A binder for this site on the lipid/polyisoprenoid-binding YceI-like domain-containing protein faces a chemically mixed surface. Valines and a methionine offer nonpolar contact along a stretch of strand and loop, while nearby helices present glutamates, a glutamine and a tryptophan. The problem is to cover the nonpolar groups without stranding the polar ones beside them.

The target sequence is: MKRTSLLLAAALLAAAPAFAASQKIDTSKSFIRFVSKQMNVPVEGKFKKFEGNVDFDPKKPEAAKAEFEVELGSIDMGSPEGETEAVRPLWFNTAQFPKAKFVAATVKAAGPNKYEAAGALTIKGISQNITTSFTLNDASGTRTVEGTFTLKRLQFKIGEKQWADTETVADDVLVKYRFVLPL

The starting design, a 63-residue minibinder that meets the target with two helices, is: SIAEVEFIKEQIRKLYRKERRTKAELASGHPKEPPKKLRGKIDQIQFSILVLKQVLRKAEAAL

Modelled complex:
């Protein structure tokens, strides 16, 4: 009786998982800014705390994945009274909803180094579809993504009751962003 | 710019006028809206004045 010992030397070169790889944005070089109008006067602000994870290949934009989270309590608008109001129940209600979240659904090329993204923005537990155009610039070992979009604050119930009067605080909010990724 | 400063000042003046009218309605004894709503409007106006004054100071410093 000959027992054949099958020595399978599995040379498993484990391919390192292809980690084209969700990359964390460099928040120290990134920003999220906004412009809100009060009585047609621009009031500028920013969020100081946010995170983003991006899987983006410019040659395959349709395969992109991106998620961003913003700590709404990190708002800085150069106005302590404004910042205190922004976190209250009629505005962001950060005690119940501390974060905004954006999840990209589609990304497509829109010209040289230009792209269009669409996705779900969730603020105050309310989700809205947002479309945004951005540019891409690769330089000095980094990738810089810059873009804008406009949101309607009342679609998220930001500024309810007496603040729903858009004559004093406009419904439109311009959001400007820059996200920096290491290459 | 000087034009930006004058525009902000004009908006603050509009808010002060709106505050005076709203306070007068609240005090009238026959307001067209519930007193709670009028007090809310006054709070909003006063708050917007504070924000615009801060924007004004920044705009003046940039001249």
């Amino acid at each position: 009786m000959k027992r054949t010992s099958l020595l399978l030397a599995a040379a498993l070169l484990a391919a390192a998982p292809a980690f084209a790889a969700s990359q964390k944005i460099d928040t120290s070089k990134s920003f999220i800014r906004f412009v809100s109008k009060q009585m047609n006067v621009p009031v500028e602000g920013k969020f100081k705390k946010f995170e983003g994870n991006v899987d983006f290949d410019p040659k395959k934009p349709e395969a992109a994945k991106a998620e961003f989270e913003v700590e709404l309590g990190s708002i800085d608008m150069g106005s302590p009274e404004g910042e205190t109001e922004a976190v209250r129940p009629l505005w962001f209600n950060t005690a119940q909803f501390p974060k905004a979240k954006f999840v990209a659904a589609t990304v497509k090329a829109a010209g040289p180094n230009k792209y269009e993204a669409a996705g779900a923005l969730t603020i105050k537990g309310i989700s809205q579809n947002i479309t945004t155009s951005f540019t891409l610039n690769d330089a000095s070992g980094t990738r810089t993504v810059e873009g804008t979009f406009t949101l309607k604050r009342l679609q998220f119930k930001i500024g309810e009751k007496q603040w729903a009067d858009t004559e004093t605080v406009a419904d439109d909010v311009l959001v400007k962003y820059r996200f920096v990724l290491p290459l | 710019s000087i034009a930006e400063v004058e525009f902000i000042k004009e908006q603050i003046r509009k808010l002060y006028r709106k505050e005076r009218r709203t306070k007068a309605e609240l005090a009238s004894g026959h307001p067209k809206e519930p007193p709670k709503k009028l007090r809310g409007k006054i709070d909003q106006i006063q708050f917007s004045i504070l924000v615009l004054k801060q924007v004004l100071r920044k705009a003046e410093a940039a001249l």

All structures and effects here are computed: a prediction of the interface, rather than an experiment, decides how each variant compares with the running best.

The first step, Q54H, replaces a glutamine on the binder's second helix that hydrogen-bonds to the target's Ser79 and Glu81. Predicted affinity rises, and the variant becomes the running best. The histidine keeps the bond to Glu81 and rests against Ser79 without bonding to it. Its more rigid ring may suit this polar spot better than a flexible amide.

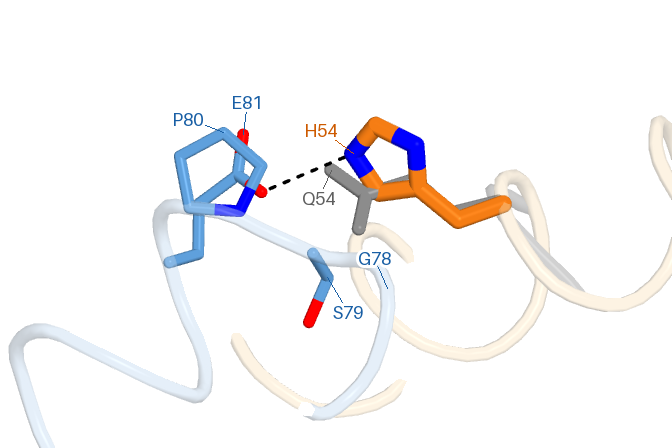
Q54H beside the target's Ser79 and Glu81, with the old side chain gray, the new one orange and target residues blue. The close-ups each come from a single predicted structure, whose polar contacts are dashed; the text goes by what most predictions agree on, which may be fewer bonds.

On the same helix, Q44M removes a glutamine that bonds to the backbone of the target's Gln162 and lies against Trp163. Predicted binding is essentially unchanged, so the substitution is not kept. Methionine touches target residues Gln162, Trp163 and Thr168. Elsewhere, binder Lys18 gains a salt bridge to target Asp165, while binder Ser48 loses its hydrogen bond to target Gln38. Gains and losses plausibly cancel.

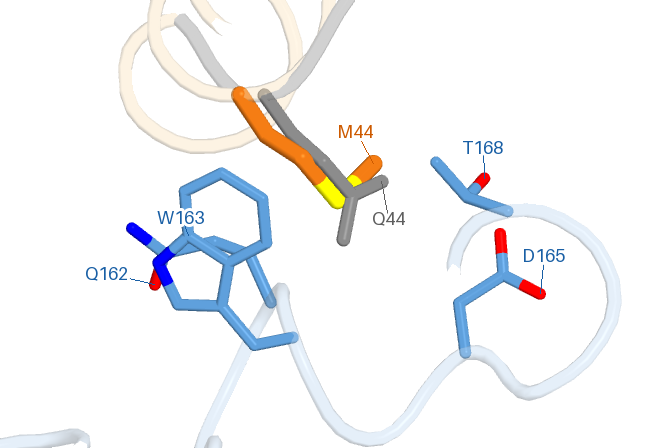
Q44M with the target's Gln162, Trp163, Asp165 and Thr168.

L52R exchanges a second-helix leucine seated against the target's Met39 and Val41. Predicted affinity falls sharply. The binder can no longer be placed reliably, probably because a long, charged side chain is costly to bury against these nonpolar residues.

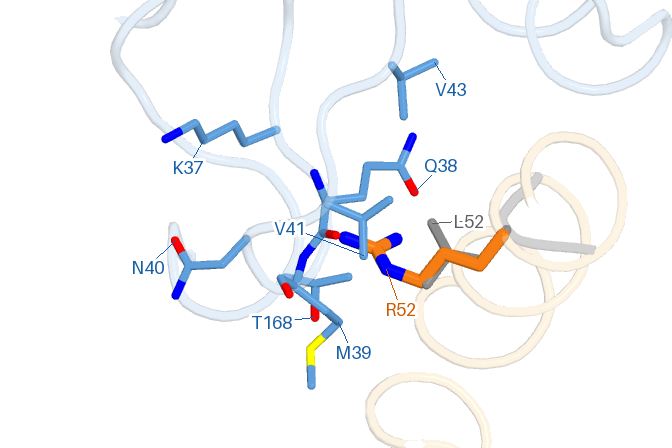
L52R overlaid on the earlier pose, near the target's Met39 and Val41.

The next step combines F7A, Q44E and V51M. On the first helix, binder Phe7 covers the target's Asn40 and Val41; on the second, Gln44 meets target Gln162 and Trp163, and Val51 meets target Gln38 and Val43. Predicted binding is much weaker. No dependable pose emerges, and the lost ring, the new charge and the longer side chain could each contribute.

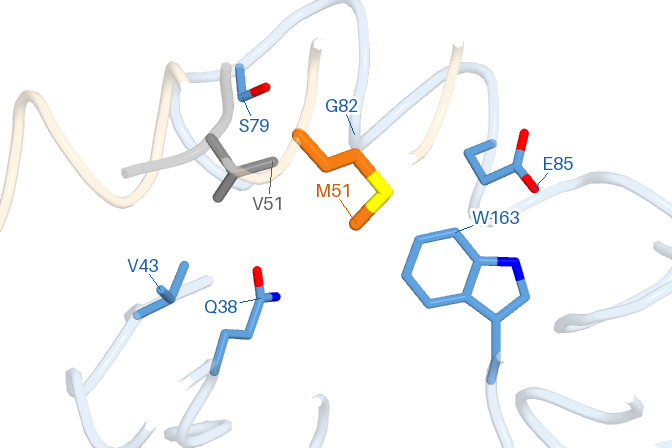
V51M among the target's Gln38, Val43 and Trp163.

F47E, V51A and L52V all lie on the second helix. Binder Phe47 spans the target's Glu81, Gly82, Glu85 and Trp163, while the other two positions cover target Gln38, Met39, Val41 and Val43. The modelled interface deteriorates severely, leaving the binder's placement uncertain. A carboxylate facing glutamates and two shortened nonpolar side chains are all plausible causes.

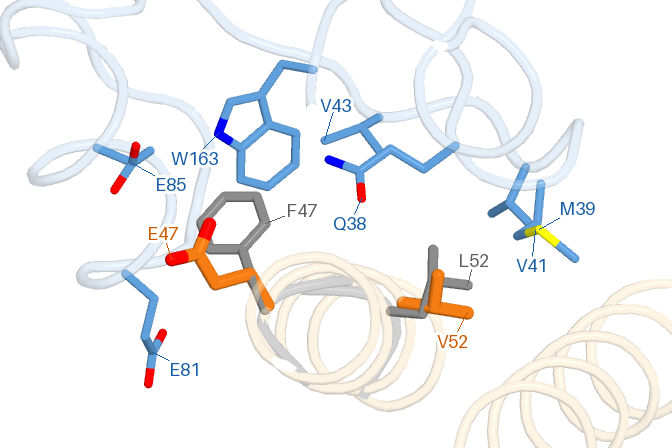
F47E and L52V overlaid on the earlier pose, with the target's Met39, Val41, Glu85 and Trp163.

S48N alters the second-helix serine that hydrogen-bonds to the target's Gln38. This is expected to reduce affinity greatly. The asparagine touches target Thr168 instead. Since Q44M loses the same bond at no net cost, the likelier difficulty is fitting a larger polar group here.

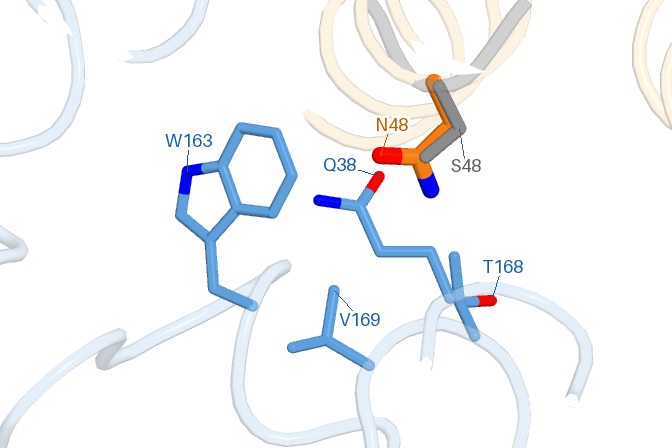
S48N with the target's Gln38 and Thr168.

F7I, L15F and L50V change residues that touch, respectively, the target's Asn40 and Val41, its Met39, and its Glu81. Predicted binding is strongly reduced. Binder Val50 still meets Glu81 and Phe15 adds target Thr168, but Ile7 has no lasting contact, and binder Gln11, Lys14 and Leu52 all lose Met39. Disturbed packing around that methionine may account for the decline.

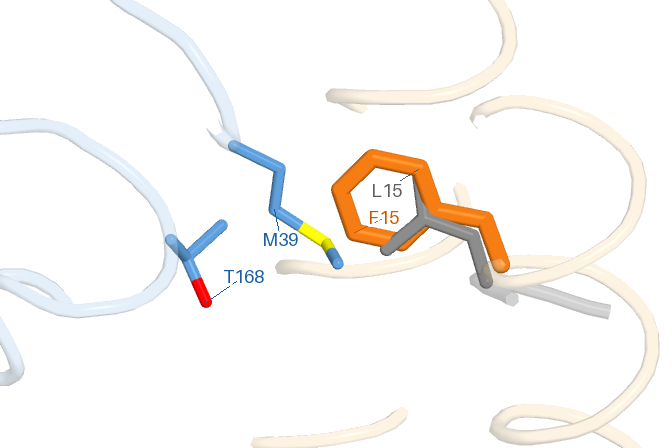
L15F beside the target's Met39 and Thr168.

Next come L15E, Q44S and F47Y, affecting the first-helix leucine on the target's Met39 and two residues that share target Trp163. Predicted affinity drops steeply, and no trustworthy arrangement is found. A charge beside the methionine could be unfavorable, although its effect cannot be separated from those of the shorter serine and the tyrosine hydroxyl.

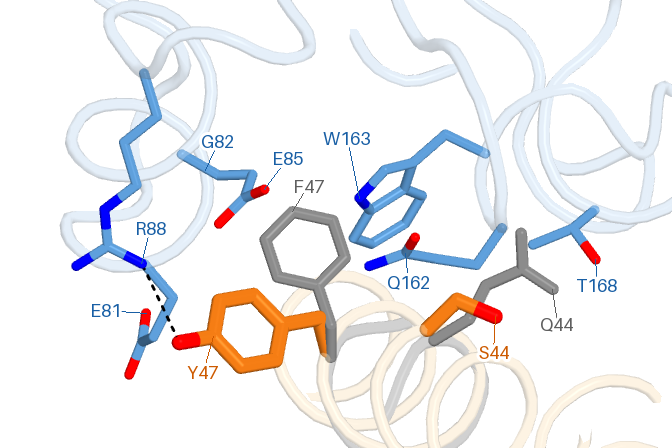
F47Y and Q44S near the target's Glu85, Gln162 and Trp163.

F7T, Q44Y and F47R replace the binder's ring on target Asn40 and Val41, along with the same two neighbors of target Trp163. Predicted binding is far weaker. Without a reliable pose, one can only suggest that exchanging both phenylalanines for polar residues sacrifices too much nonpolar contact.

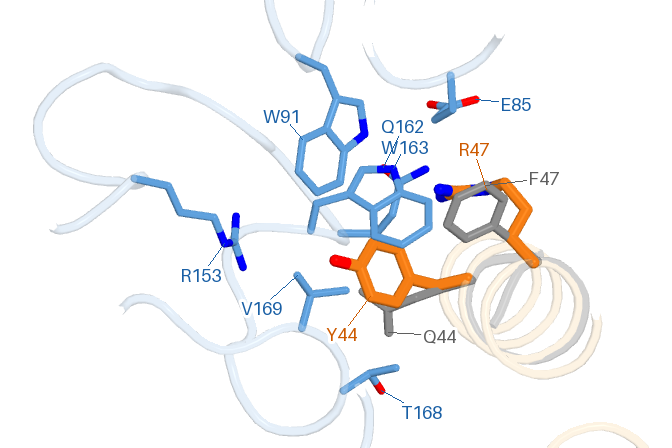
Q44Y and F47R overlaid on the earlier pose, near the target's Glu85, Gln162 and Trp163.

L15W enlarges the leucine that touches the target's Met39. Predicted affinity holds about level, and leucine stays. Tryptophan keeps Met39 and reaches target Glu167 and Thr168. Binder Ile45, Ser48 and Ile49 now meet the methionine in place of Gln11 and Lys14, and Ser48 loses its bond to target Gln38. Packing seems to be redistributed without net benefit.

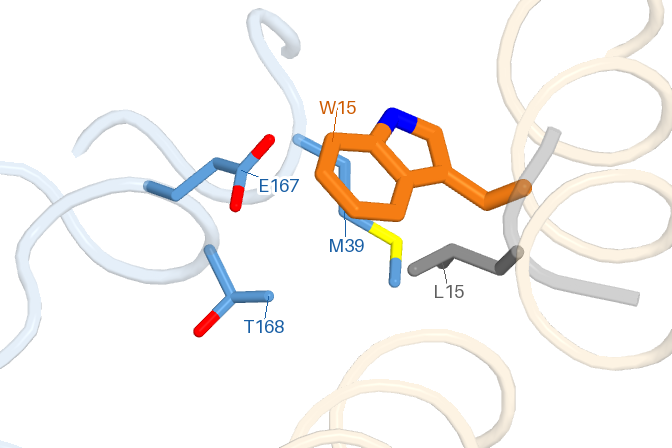
L15W with the target's Met39, Glu167 and Thr168.

I8Q, K18R and L50V act on a first-helix isoleucine against target Val41, a first-helix lysine paired with target Glu167, and a second-helix leucine against target Glu81. Predicted binding is improved, and all three enter the running best. Binder Gln8 and Val50 keep their predecessors' partners. Arg18 retains the salt bridge, touches target Met39 and hydrogen-bonds to target Thr168, while binder Gln11 gains a bond to the Met39 backbone. These added bonds may explain the gain, though no substitution is tested alone.

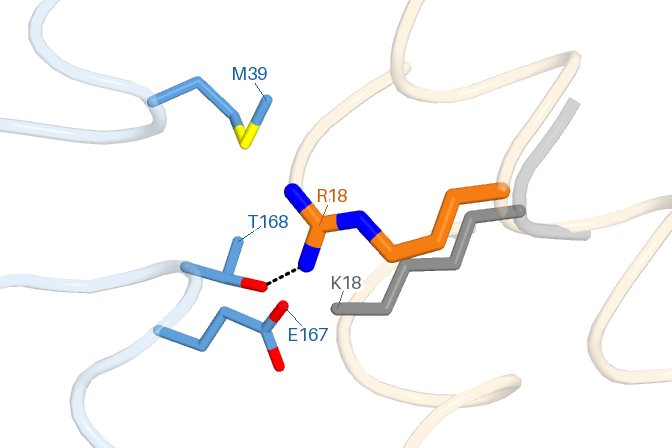
K18R with the target's Met39, Glu167 and Thr168.

D43T, F47V and V51L follow on the second helix. Binder Asp43 hydrogen-bonds to target Gln162, Phe47 now covers target Gly82, Glu85 and Trp163, and Val51 touches target Gln38 and Val43. The modelled interface deteriorates markedly. The threonine makes no persistent contact, the new valine reaches only Trp163, and the leucine shifts to Gly82. Binder His54 also loses its bond to target Glu81, suggesting a less well seated helix.

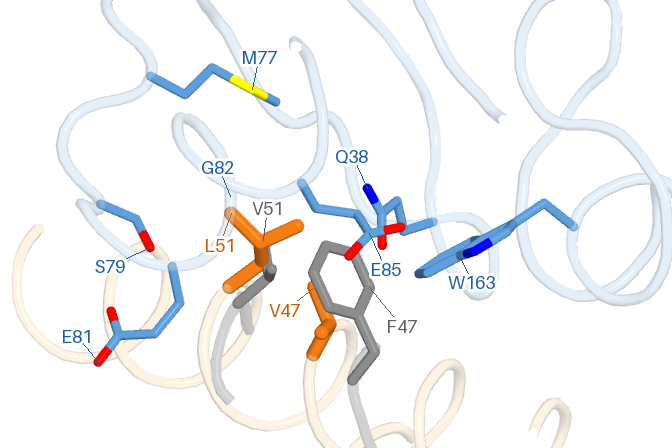
F47V and V51L among the target's Gln38, Gly82, Glu85 and Trp163.

Q11W, D43T and F47H replace the glutamine that meets the target's Met39 backbone and Val41, the aspartate bonded to its Gln162, and the ring on its Trp163. Predicted affinity falls a long way. The binder adopts another pose, with its Trp11 on the patch that Phe47 occupied, His47 at target Gln38 and Val41, and Thr43 disengaged. The tryptophan may draw the first helix toward the vacated patch.

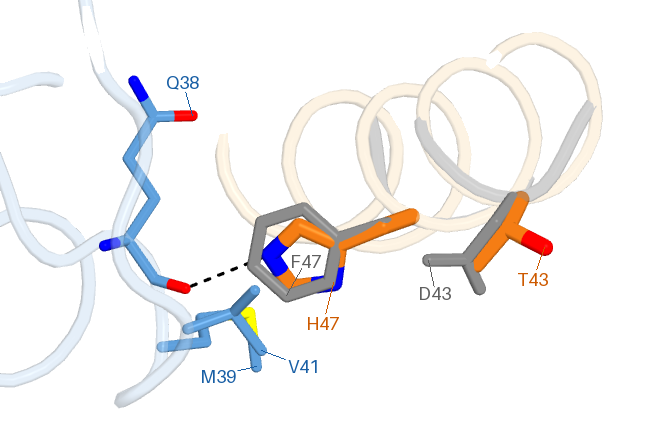
F47H and D43T near the target's Gln38 and Val41, with the old binder overlaid on the variant's pose.

F7V, F47S and S48Q remove the rings on the target's Val41 and Trp163 and the hydroxyl bonded to its Gln38. The combination is expected to reduce affinity substantially. Again the pose changes: binder Val7 meets target Arg88, Gln48 bonds to target Ser79, and Ser47 has no stable partner. The original orientation probably depends on some of the contacts removed.

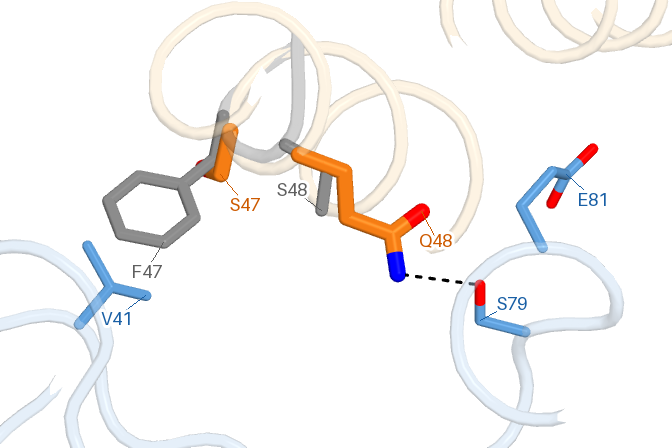
F47S and S48Q near the target's Val41, Ser79 and Glu81, with the old binder overlaid on the variant's pose.

H54Q restores glutamine where histidine touches the target's Ser79 and bonds to Glu81. Predicted binding is weaker, so histidine remains. Glutamine hydrogen-bonds to both residues, and binder Gln44 and Leu52 gain contacts with target Thr168 and Gln38, respectively. The contacts do not explain the result, but it agrees with the first step.

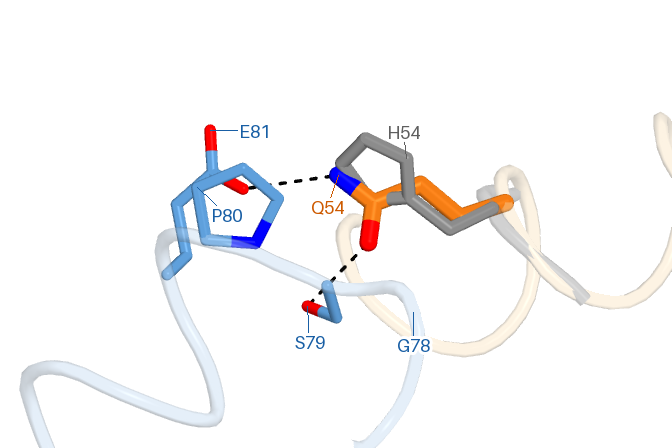
H54Q beside the target's Ser79 and Glu81.

P31S, Q44M and H54L alter a loop proline without regular target contact, the glutamine at target Gln162 and Trp163, and the histidine at target Ser79 and Glu81. Predicted affinity falls. The serine remains unengaged, methionine adds target Thr168, and binder Ser48 again loses its bond. Leucine touches Ser79 but cannot hydrogen-bond to Glu81, a plausible cause given that Q44M alone is neutral in an earlier background.

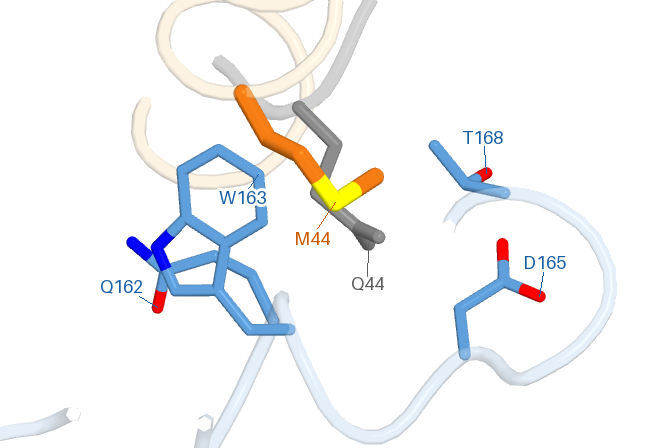
Q44M against the target's Gln162, Trp163 and Thr168.

R18K, Q44M and F47I change the arginine at target Met39, Glu167 and Thr168, the glutamine at target Gln162 and Trp163, and the ring over target Gly82, Glu85 and Trp163. The modelled interface improves, and all three are kept. Binder Met44 lies against Gln162, Trp163 and Thr168, Ile47 retains Glu85 and Trp163, and the backbone of binder Gly40 bonds to Gln162. However, binder Lys18 only grazes Thr168, and Ser48 and Val51 lose target Gln38. Joint nonpolar packing around the tryptophan may outweigh these losses, but no single substitution can be credited.

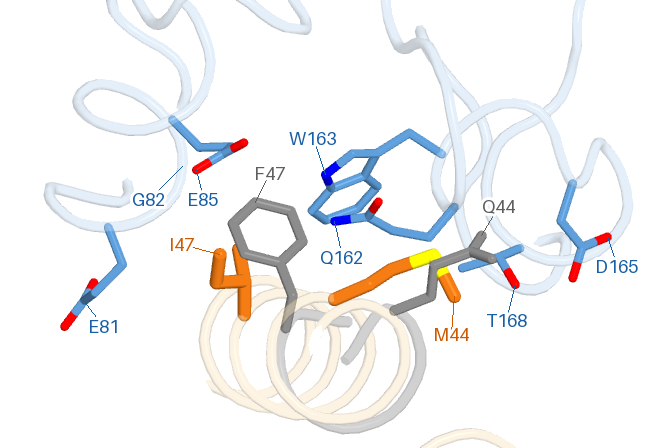
F47I and Q44M with the target's Glu85, Gln162, Trp163 and Thr168.

This variant is the best overall, with predicted binding far stronger than at the start and a confidently modelled interface. It carries I8Q, Q44M, F47I, L50V and Q54H.

Its sequence is: SIAEVEFQKEQIRKLYRKERRTKAELASGHPKEPPKKLRGKIDMIQISIVVLKHVLRKAEAAL

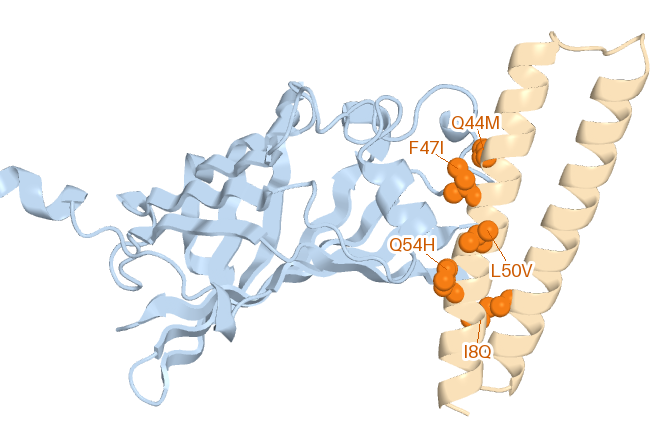
The final complex, with the target pale blue, the binder pale orange and side chains that differ from the start as orange spheres.

The predictions favor a binder that covers both nonpolar patches. The target's Met39, Val41 and Val43 take hydrophobic side chains at binder positions 7, 15, 51, 52 and 55, supported by binder Gln8, Lys14 and a hydrogen bond from Gln11 to the target backbone. The target's Trp163 is best served by methionine at binder position 44 together with isoleucine at 47. At the polar edge, beside target Ser79 and Glu81, histidine is preferred to glutamine at binder position 54, a comparison that holds in both directions.

The clearest things to avoid in the binder are arginine at 52 and asparagine in place of the small serine at 48, while tryptophan at 15 brings no predicted benefit. Replacing Phe7, or putting a small, polar or charged residue at 47, also appears unfavorable, although that evidence comes entirely from combined substitutions.